The starting design was a 63-residue minibinder with two helices, set against a C-type lectin domain-containing protein from Clupeocephala. No binding data were collected, and every structure and effect described here came from prediction.

Target sequence, possibly a single domain of the protein: ERPVTDQLHQPDCRERPVTDGWIYFSSSLYYVSTEKKSWTESRNDCRKRGSDLVIINSREEQNFINVWRKDQWIWIGLSDGETEGVWKWVDGSELITGFWGARQPDDYGDEDCVLCGYESDPLKNWADYPCDQQLVWICEKRI

Starting binder sequence: QEMTFEELKPPVSEFIITLKLLKSEEEQKKFLEENGESMARKIKLFKKYKKERKAAKAAKAAQ

Structure prediction before any mutation:
């Protein structure tokens, strides 16, 4: 039997950040996959969870992502598949400044998707990569 | 004689994957020296086909 709710609705001073692997940071929840999938399949999985692939738009968010990806390369919600050479986030906004690794992106011509974790510098570790490769991914949903 | 888009995609992808998995700049430089000329031509052709396929899709949708 559950405790009676008349515990004066014990103030829950925080949303629970964890629902089977979701982690709260700032105004969003993040899910780090345990499987590897292509960029498109990763995005589809995020959308089935009411979210989309992560959009990284601040140094603080980039640092947070790097903690939770651990040693893994991960898909983020950035690609140039709609318009070649134009990097767009999954919400349609264009990239302005990215946390690219040294000599990245190198644009060798495939429909490129972007991963995070290519190099050890947490603020310079994005790289373009073929979208059909299977990587861990991170979903984000705003609260 | 000419490779098709579908024949070009695997070697272009494999080139990218191989290059990014190499751990040192020296290894990457050697890989590029050994493979760069022939891959440059394949990459250029692959990009041309990608543009043509996107243009054809857009023209068809406009009908």
């Amino acid at each position: 039997e559950r405790p009676v709710t008349d515990q004066l609705h014990q103030p829950d001073c925080r949303e629970r950040p964890v629902t089977d692997g979701w982690i709260y940071f700032s105004s969003s929840l993040y899910y780090v996959s345990t499987e590897k999938k292509s960029w498109t399949e990763s995005r589809n999985d995020c959308r089935k969870r009411g979210s989309d692939l992560v959009i990284i738009n601040s140094r603080e968010e980039q640092n947070f992502i790097n903690v939770w990806r651990k040693d893994q390369w991960i898909w983020i919600g950035l690609s140039d598949g709609e318009t070649e050479g134009v990097w767009k986030w999954v919400d349609g906004s264009e990239l302005i400044t990215g946390f690219w690794g040294a000599r990245q992106p190198d644009d060798y011509g495939d429909e490129d998707c972007v991963l995070c974790g290519y190099e050890s510098d947490p603020l310079k570790n994005w790289a373009d990569y073929p979208c059909d490769q299977q990587l861990v991914w991170i979903c984000e949903k705003r609260i | 004689q000419e490779m098709t888009f579908e024949e070009l995609k695997p070697p272009v992808s494999e080139f990218i994957i191989t290059l990014k998995l190499l751990k040192s700049e020296e290894e990457q430089k050697k890989f590029l020296e050994e493979n760069g000329e022939s891959m440059a031509r394949k990459i250029k052709l692959f990009k041309k086909y990608k543009k043509e396929r996107k243009a054809a899709k857009a023209a068809k949708a406009a009908q």

The binder lay across an acidic, tyrosine-rich surface made mostly of loops. On its first helix, F15, I16 and L19 gathered around target Y108, while K20 reached target D106 and D128. On the second, I43 also met Y108, and K47, K50 and K54 faced the target's acidic loops. Each mutant was compared with the parent, meaning the best design up to that point. Residues numbered above 63 always belong to the target.

The first mutant was K9R+E25D+F46K. K9 had formed a salt bridge with target D110, E25 had grazed R103, and F46 had rested on G109 and D110. Predicted recognition of the target was poorer than in the parent. The mutant could not be placed reliably. Losing the flat ring at 46 may have hurt, but no substitution was tested alone.

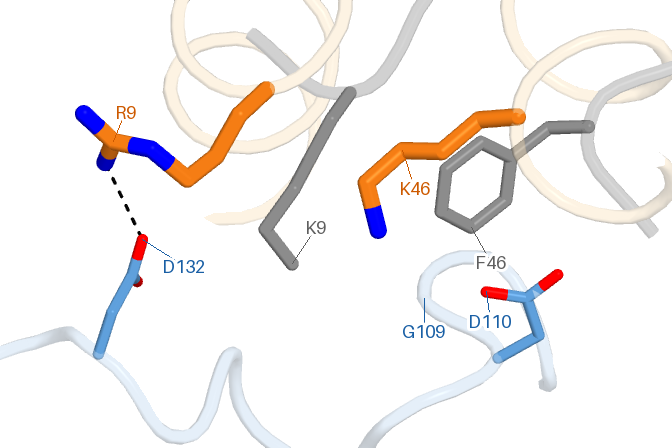
K9R and F46K near target G109, D110 and D132, with old side chains in gray, new ones in orange and target residues in blue. In every panel, a dashed line is a polar contact in that particular model; a bond that most other predictions lack is treated as absent in the text.

F15L changed a first-helix ring that had leaned on target Y108. It appeared detrimental to predicted binding. The pose was uncertain, but leucine keeps hydrophobicity while giving up size and aromaticity, so one of those probably mattered.

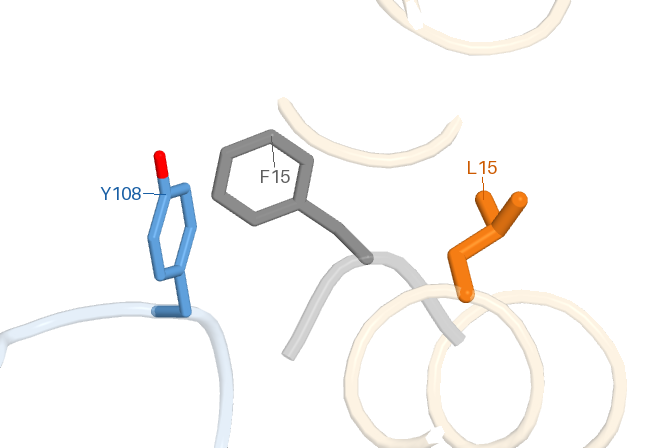
F15L beside target Y108.

In S13Q+I16R+E25T, the old serine had hydrogen-bonded to target D110, the isoleucine had touched Y108 and P130, and the glutamate had brushed R103. Compared with the parent, the mutant gave about equivalent predicted binding and was not kept. With no dependable pose, this was weak evidence that these positions tolerated change.

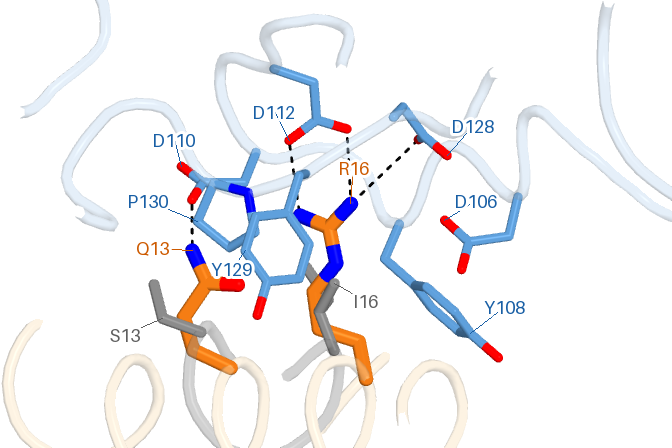
I16R and S13Q with target Y108, D110, P130 and their neighbors.

I16N+L19F+F46Y altered hydrophobic residues on both helices: I16 and L19 had met target Y108, and F46 the adjoining G109 and D110. Modelled recognition fell below the parent's. No trustworthy pose emerged. Added polarity at 16 or extra bulk at 19 or 46 could have disturbed the fit around this loop.

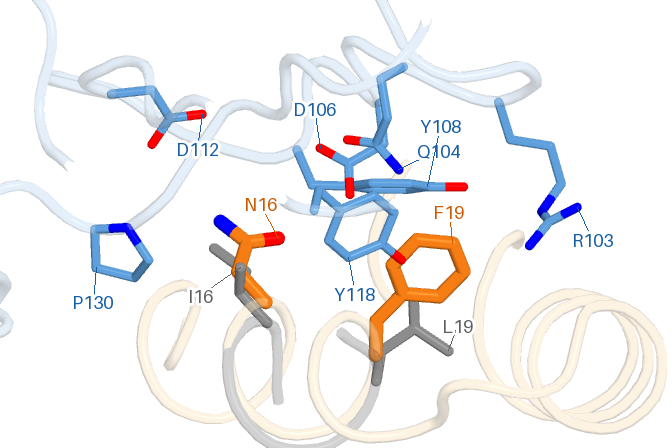
I16N and L19F around target Y108 and P130.

I16K+I17R+K54R replaced the isoleucines that had covered target Y108, Y129, P130 and Q133, along with a lysine paired with E84. The combination appeared harmful to predicted binding. Its placement was unresolved, though adjacent positive charges may have suited this largely nonpolar patch poorly.

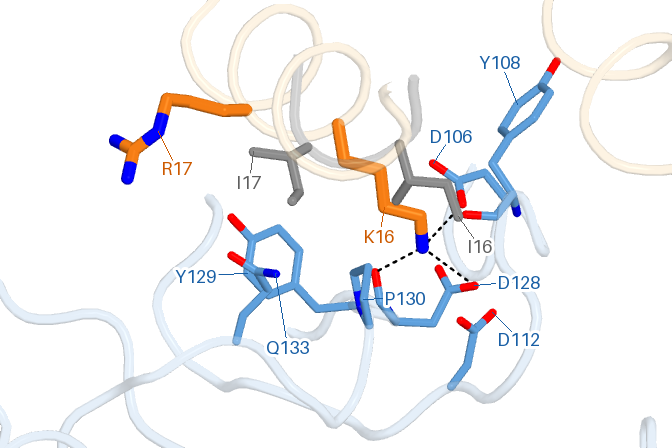
I16K and I17R near target Y108, Y129, P130 and Q133.

Next came I17L+K20N+I43V. I17 had sat on target Y129, P130 and Q133, and I43 on Y108. K20 had bridged D106 and D128, hydrogen-bonded to Q104 and lain against Y118 and Y129. The mutant produced looser predicted binding than the parent, with no settled pose. Short, neutral asparagine could hardly reproduce that network, making K20N the likeliest cause, though an unproven one.

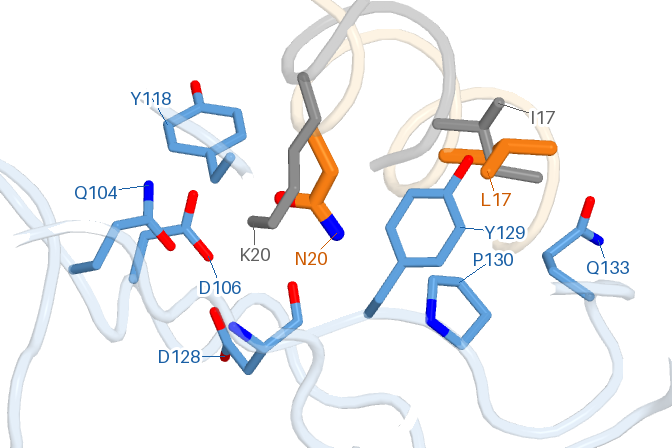
K20N and I17L, overlaid on the parent's pose, with target D106, D128, Y129 and nearby residues.

K50E reversed the charge of a second-helix lysine that had paired with target E84 and hydrogen-bonded to the G109 backbone. Recognition was predicted to be poorer than the parent's. The pose was unreliable, but glutamate could supply neither interaction and was probably repelled by the surrounding acids.

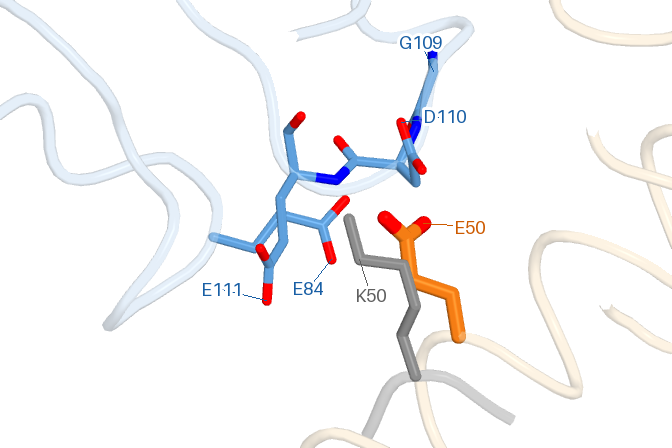
K50E near target E84, G109, D110 and E111.

K29D reversed another charge on the second helix, at a lysine with no stable target contact. It appeared beneficial to predicted binding and became the parent. D29 formed a salt bridge with target R103, a basic spot on this acidic surface, so attraction had plausibly replaced repulsion.

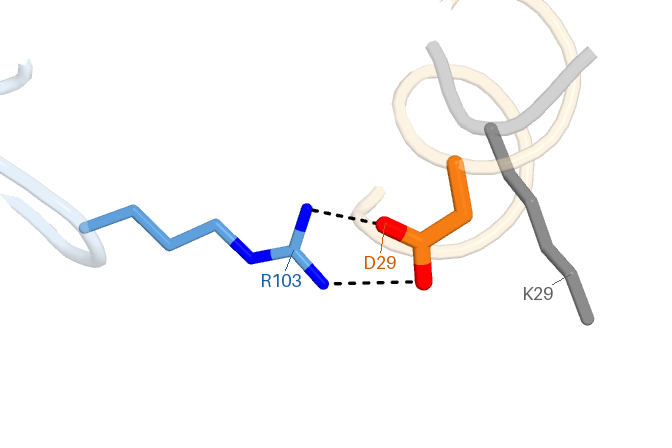
K29D beside target R103.

L21R changed a first-helix leucine that had rested against target W73. It produced tighter predicted binding than the parent and was carried forward. R21 still lay on W73, while binder K20 lost its contact with A127. Arginine's long chain and flat, charged tip can both suit a tryptophan ring, which may explain the gain.

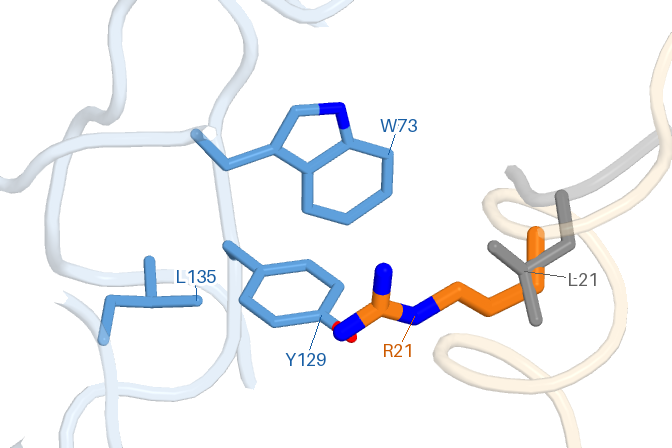
L21R with target W73, Y129 and L135.

In S13T+I17V+E27A, S13 had hydrogen-bonded to target D110, I17 had touched Y129 and Q133, and E27 had made no lasting contact. Modelled recognition improved over the parent, and all three substitutions were kept. T13 preserved the hydrogen bond and also met P130, perhaps through its added methyl group. V17 held the same partners, and A27 remained out of contact. Binder K9 gained a salt bridge to D132 while losing some close contact with D110. The credit could not be divided among the substitutions.

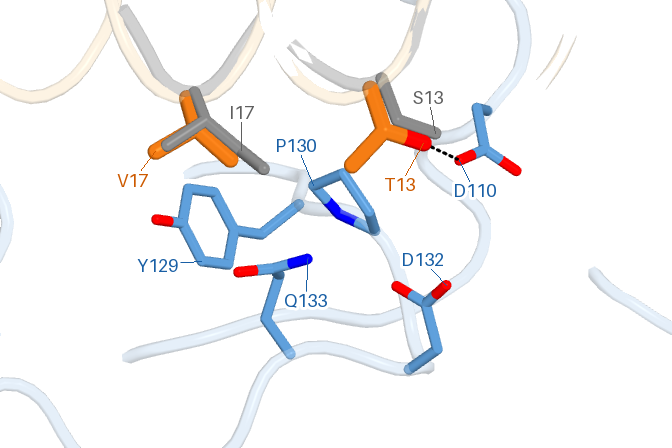
I17V and S13T with target D110, Y129, P130, D132 and Q133.

K9H+K20Y+K50N removed lysines that all held salt bridges in the parent: K9 to target D110 and D132, K20 to D106, E111 and D128, and K50 to D112. It appeared severely detrimental to predicted binding. The mutant had no credible pose. Stripping so much positive charge from opposite the acidic loops was the probable reason, although the share of each lysine was unknown.

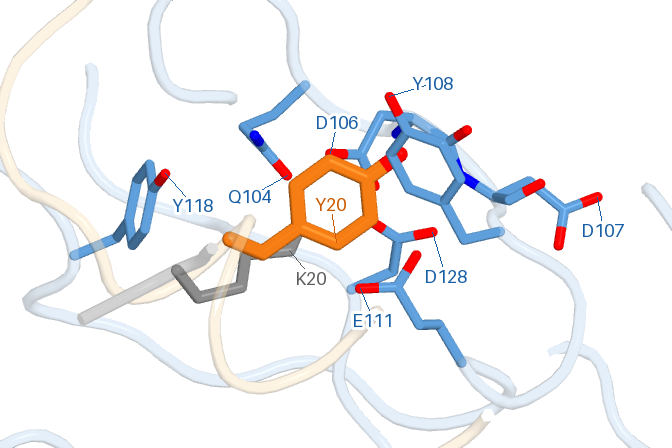
K20Y, overlaid on the parent's pose, among target D106, Y108, E111, D128 and their neighbors.

F15W+L32H+F46W involved F15, which had lain against target Y108, L32, which had skimmed it, and F46, which had covered G109 and D110. Predicted binding was looser than the parent's. W15 retained Y108 and H32 hydrogen-bonded to it, but W46 only grazed the loop, and binder K50 lost its bridge to D112. The larger rings may have fitted less closely, outweighing the new bond.

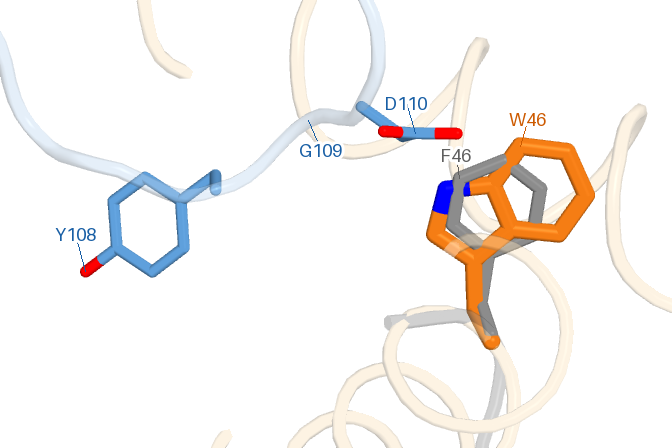
F46W near target Y108, G109 and D110.

R21I returned to the arginine lying on target W73. Computed recognition was poorer than in the parent. I21 made no sustained target contact. Since both leucine and arginine had reached W73, shape and reach seemed more important than hydrophobicity, and isoleucine branches close to the backbone.

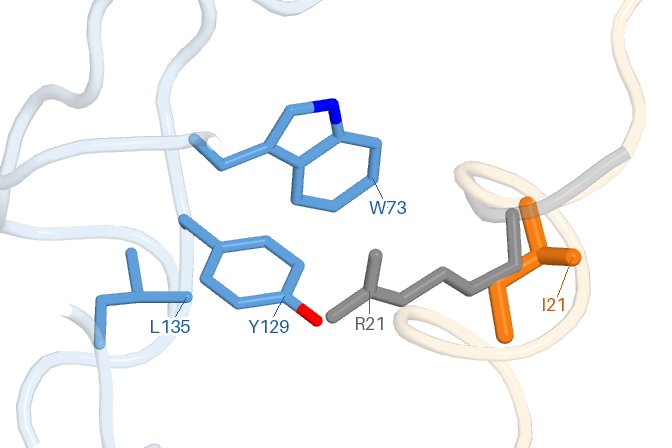
R21I with target W73, Y129 and L135.

E25K changed a glutamate that by then held target R103 through a salt bridge and a backbone hydrogen bond. It appeared inconsequential for predicted binding, and E25 stayed. K25 still touched R103 but formed its salt bridge with E119, so one ion pair may simply have compensated for the other.

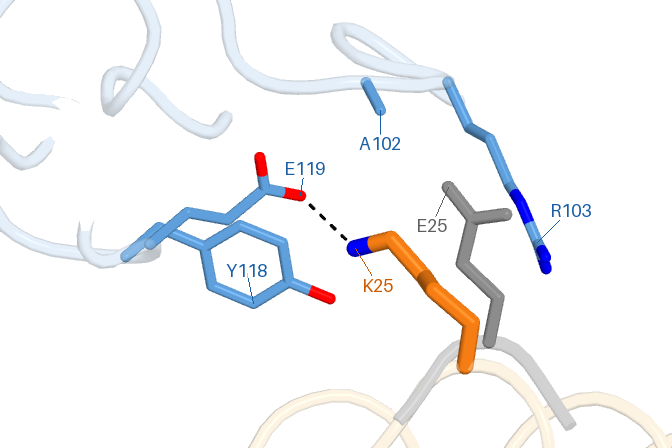
E25K with target A102, R103, Y118 and E119.

In F15Y+I16R+K50R, F15 had contacted target Y108, I16 had nestled among Y108, D110, E111 and P130, and K50 had engaged G109 and D112. The mutant gave looser predicted binding than the parent. R16 kept P130 and paired with D112, R50 paired with E111, and binder K20 regained A127. However, positions 15, 16 and 43 all lost Y108, and K47 lost its hydrogen bond to the D107 backbone. The new salt bridges apparently could not make up for uncovering the tyrosine.

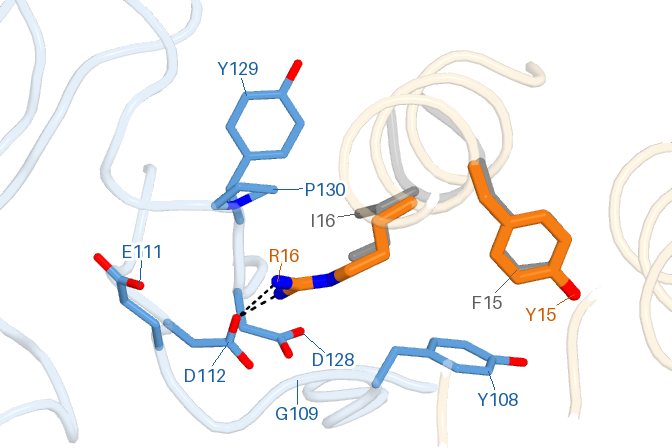
I16R and F15Y around target Y108, E111, D112 and P130.

P11L+K23P+K57Q changed residues in the first helix, the connecting loop and the second helix, none in regular contact with the target. Predicted recognition improved over the parent, and the mutant was kept. The new residues also stayed clear of the target. Binder K54 gained a hydrogen bond to the G81 backbone, while K9 lost its bridge to D132. These contacts did not explain the gain, though removing a helical proline and stiffening the loop might have steadied the fold.

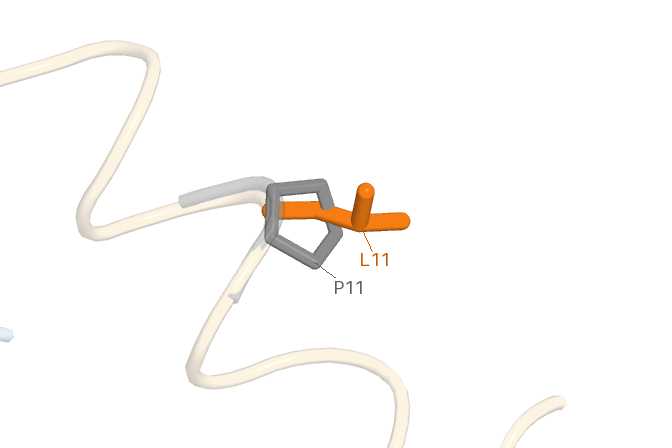
P11L, with no target residue close enough to be drawn.

That mutant was the best design overall, carrying P11L+S13T+I17V+L21R+K23P+E27A+K29D+K57Q. It had a confidently modelled interface and was predicted to bind far better than the starting design.

Final binder sequence: QEMTFEELKPLVTEFIVTLKRLPSEEAQDKFLEENGESMARKIKLFKKYKKERKAAQAAKAAQ

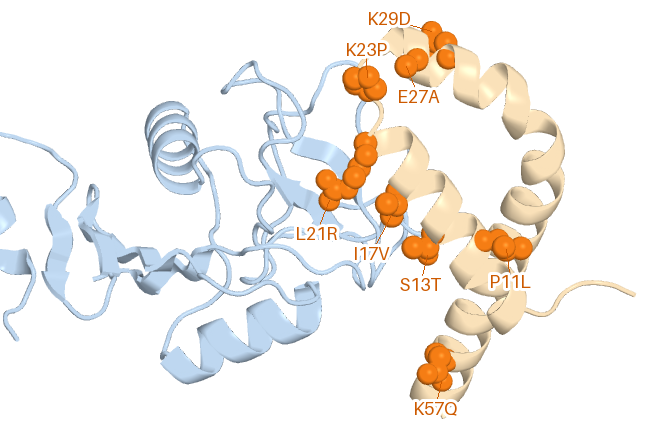
The final complex, with the target in pale blue, the binder in pale orange and side chains differing from the start as orange spheres.

The predictions favored a hydrophobic cradle for target Y108, built from binder F15, I16, L19 and I43, with F46 over the adjoining loop and compact T13 and V17 near P130 and Y129. Around it they favored lysines at 9, 20, 47, 50 and 54 facing the acidic loops, with K20 the most extensively connected. At the edges, single substitutions supported aspartate at 29 opposite target R103 and arginine at 21 against W73, while position 25 accepted either charge. They argued against leucine at 15, isoleucine at 21 and an acid at 50. On the weaker evidence of combined substitutions, they also disfavored neutralizing the interface lysines, enlarging the rings at 15 and 46, and trading coverage of Y108 for new salt bridges.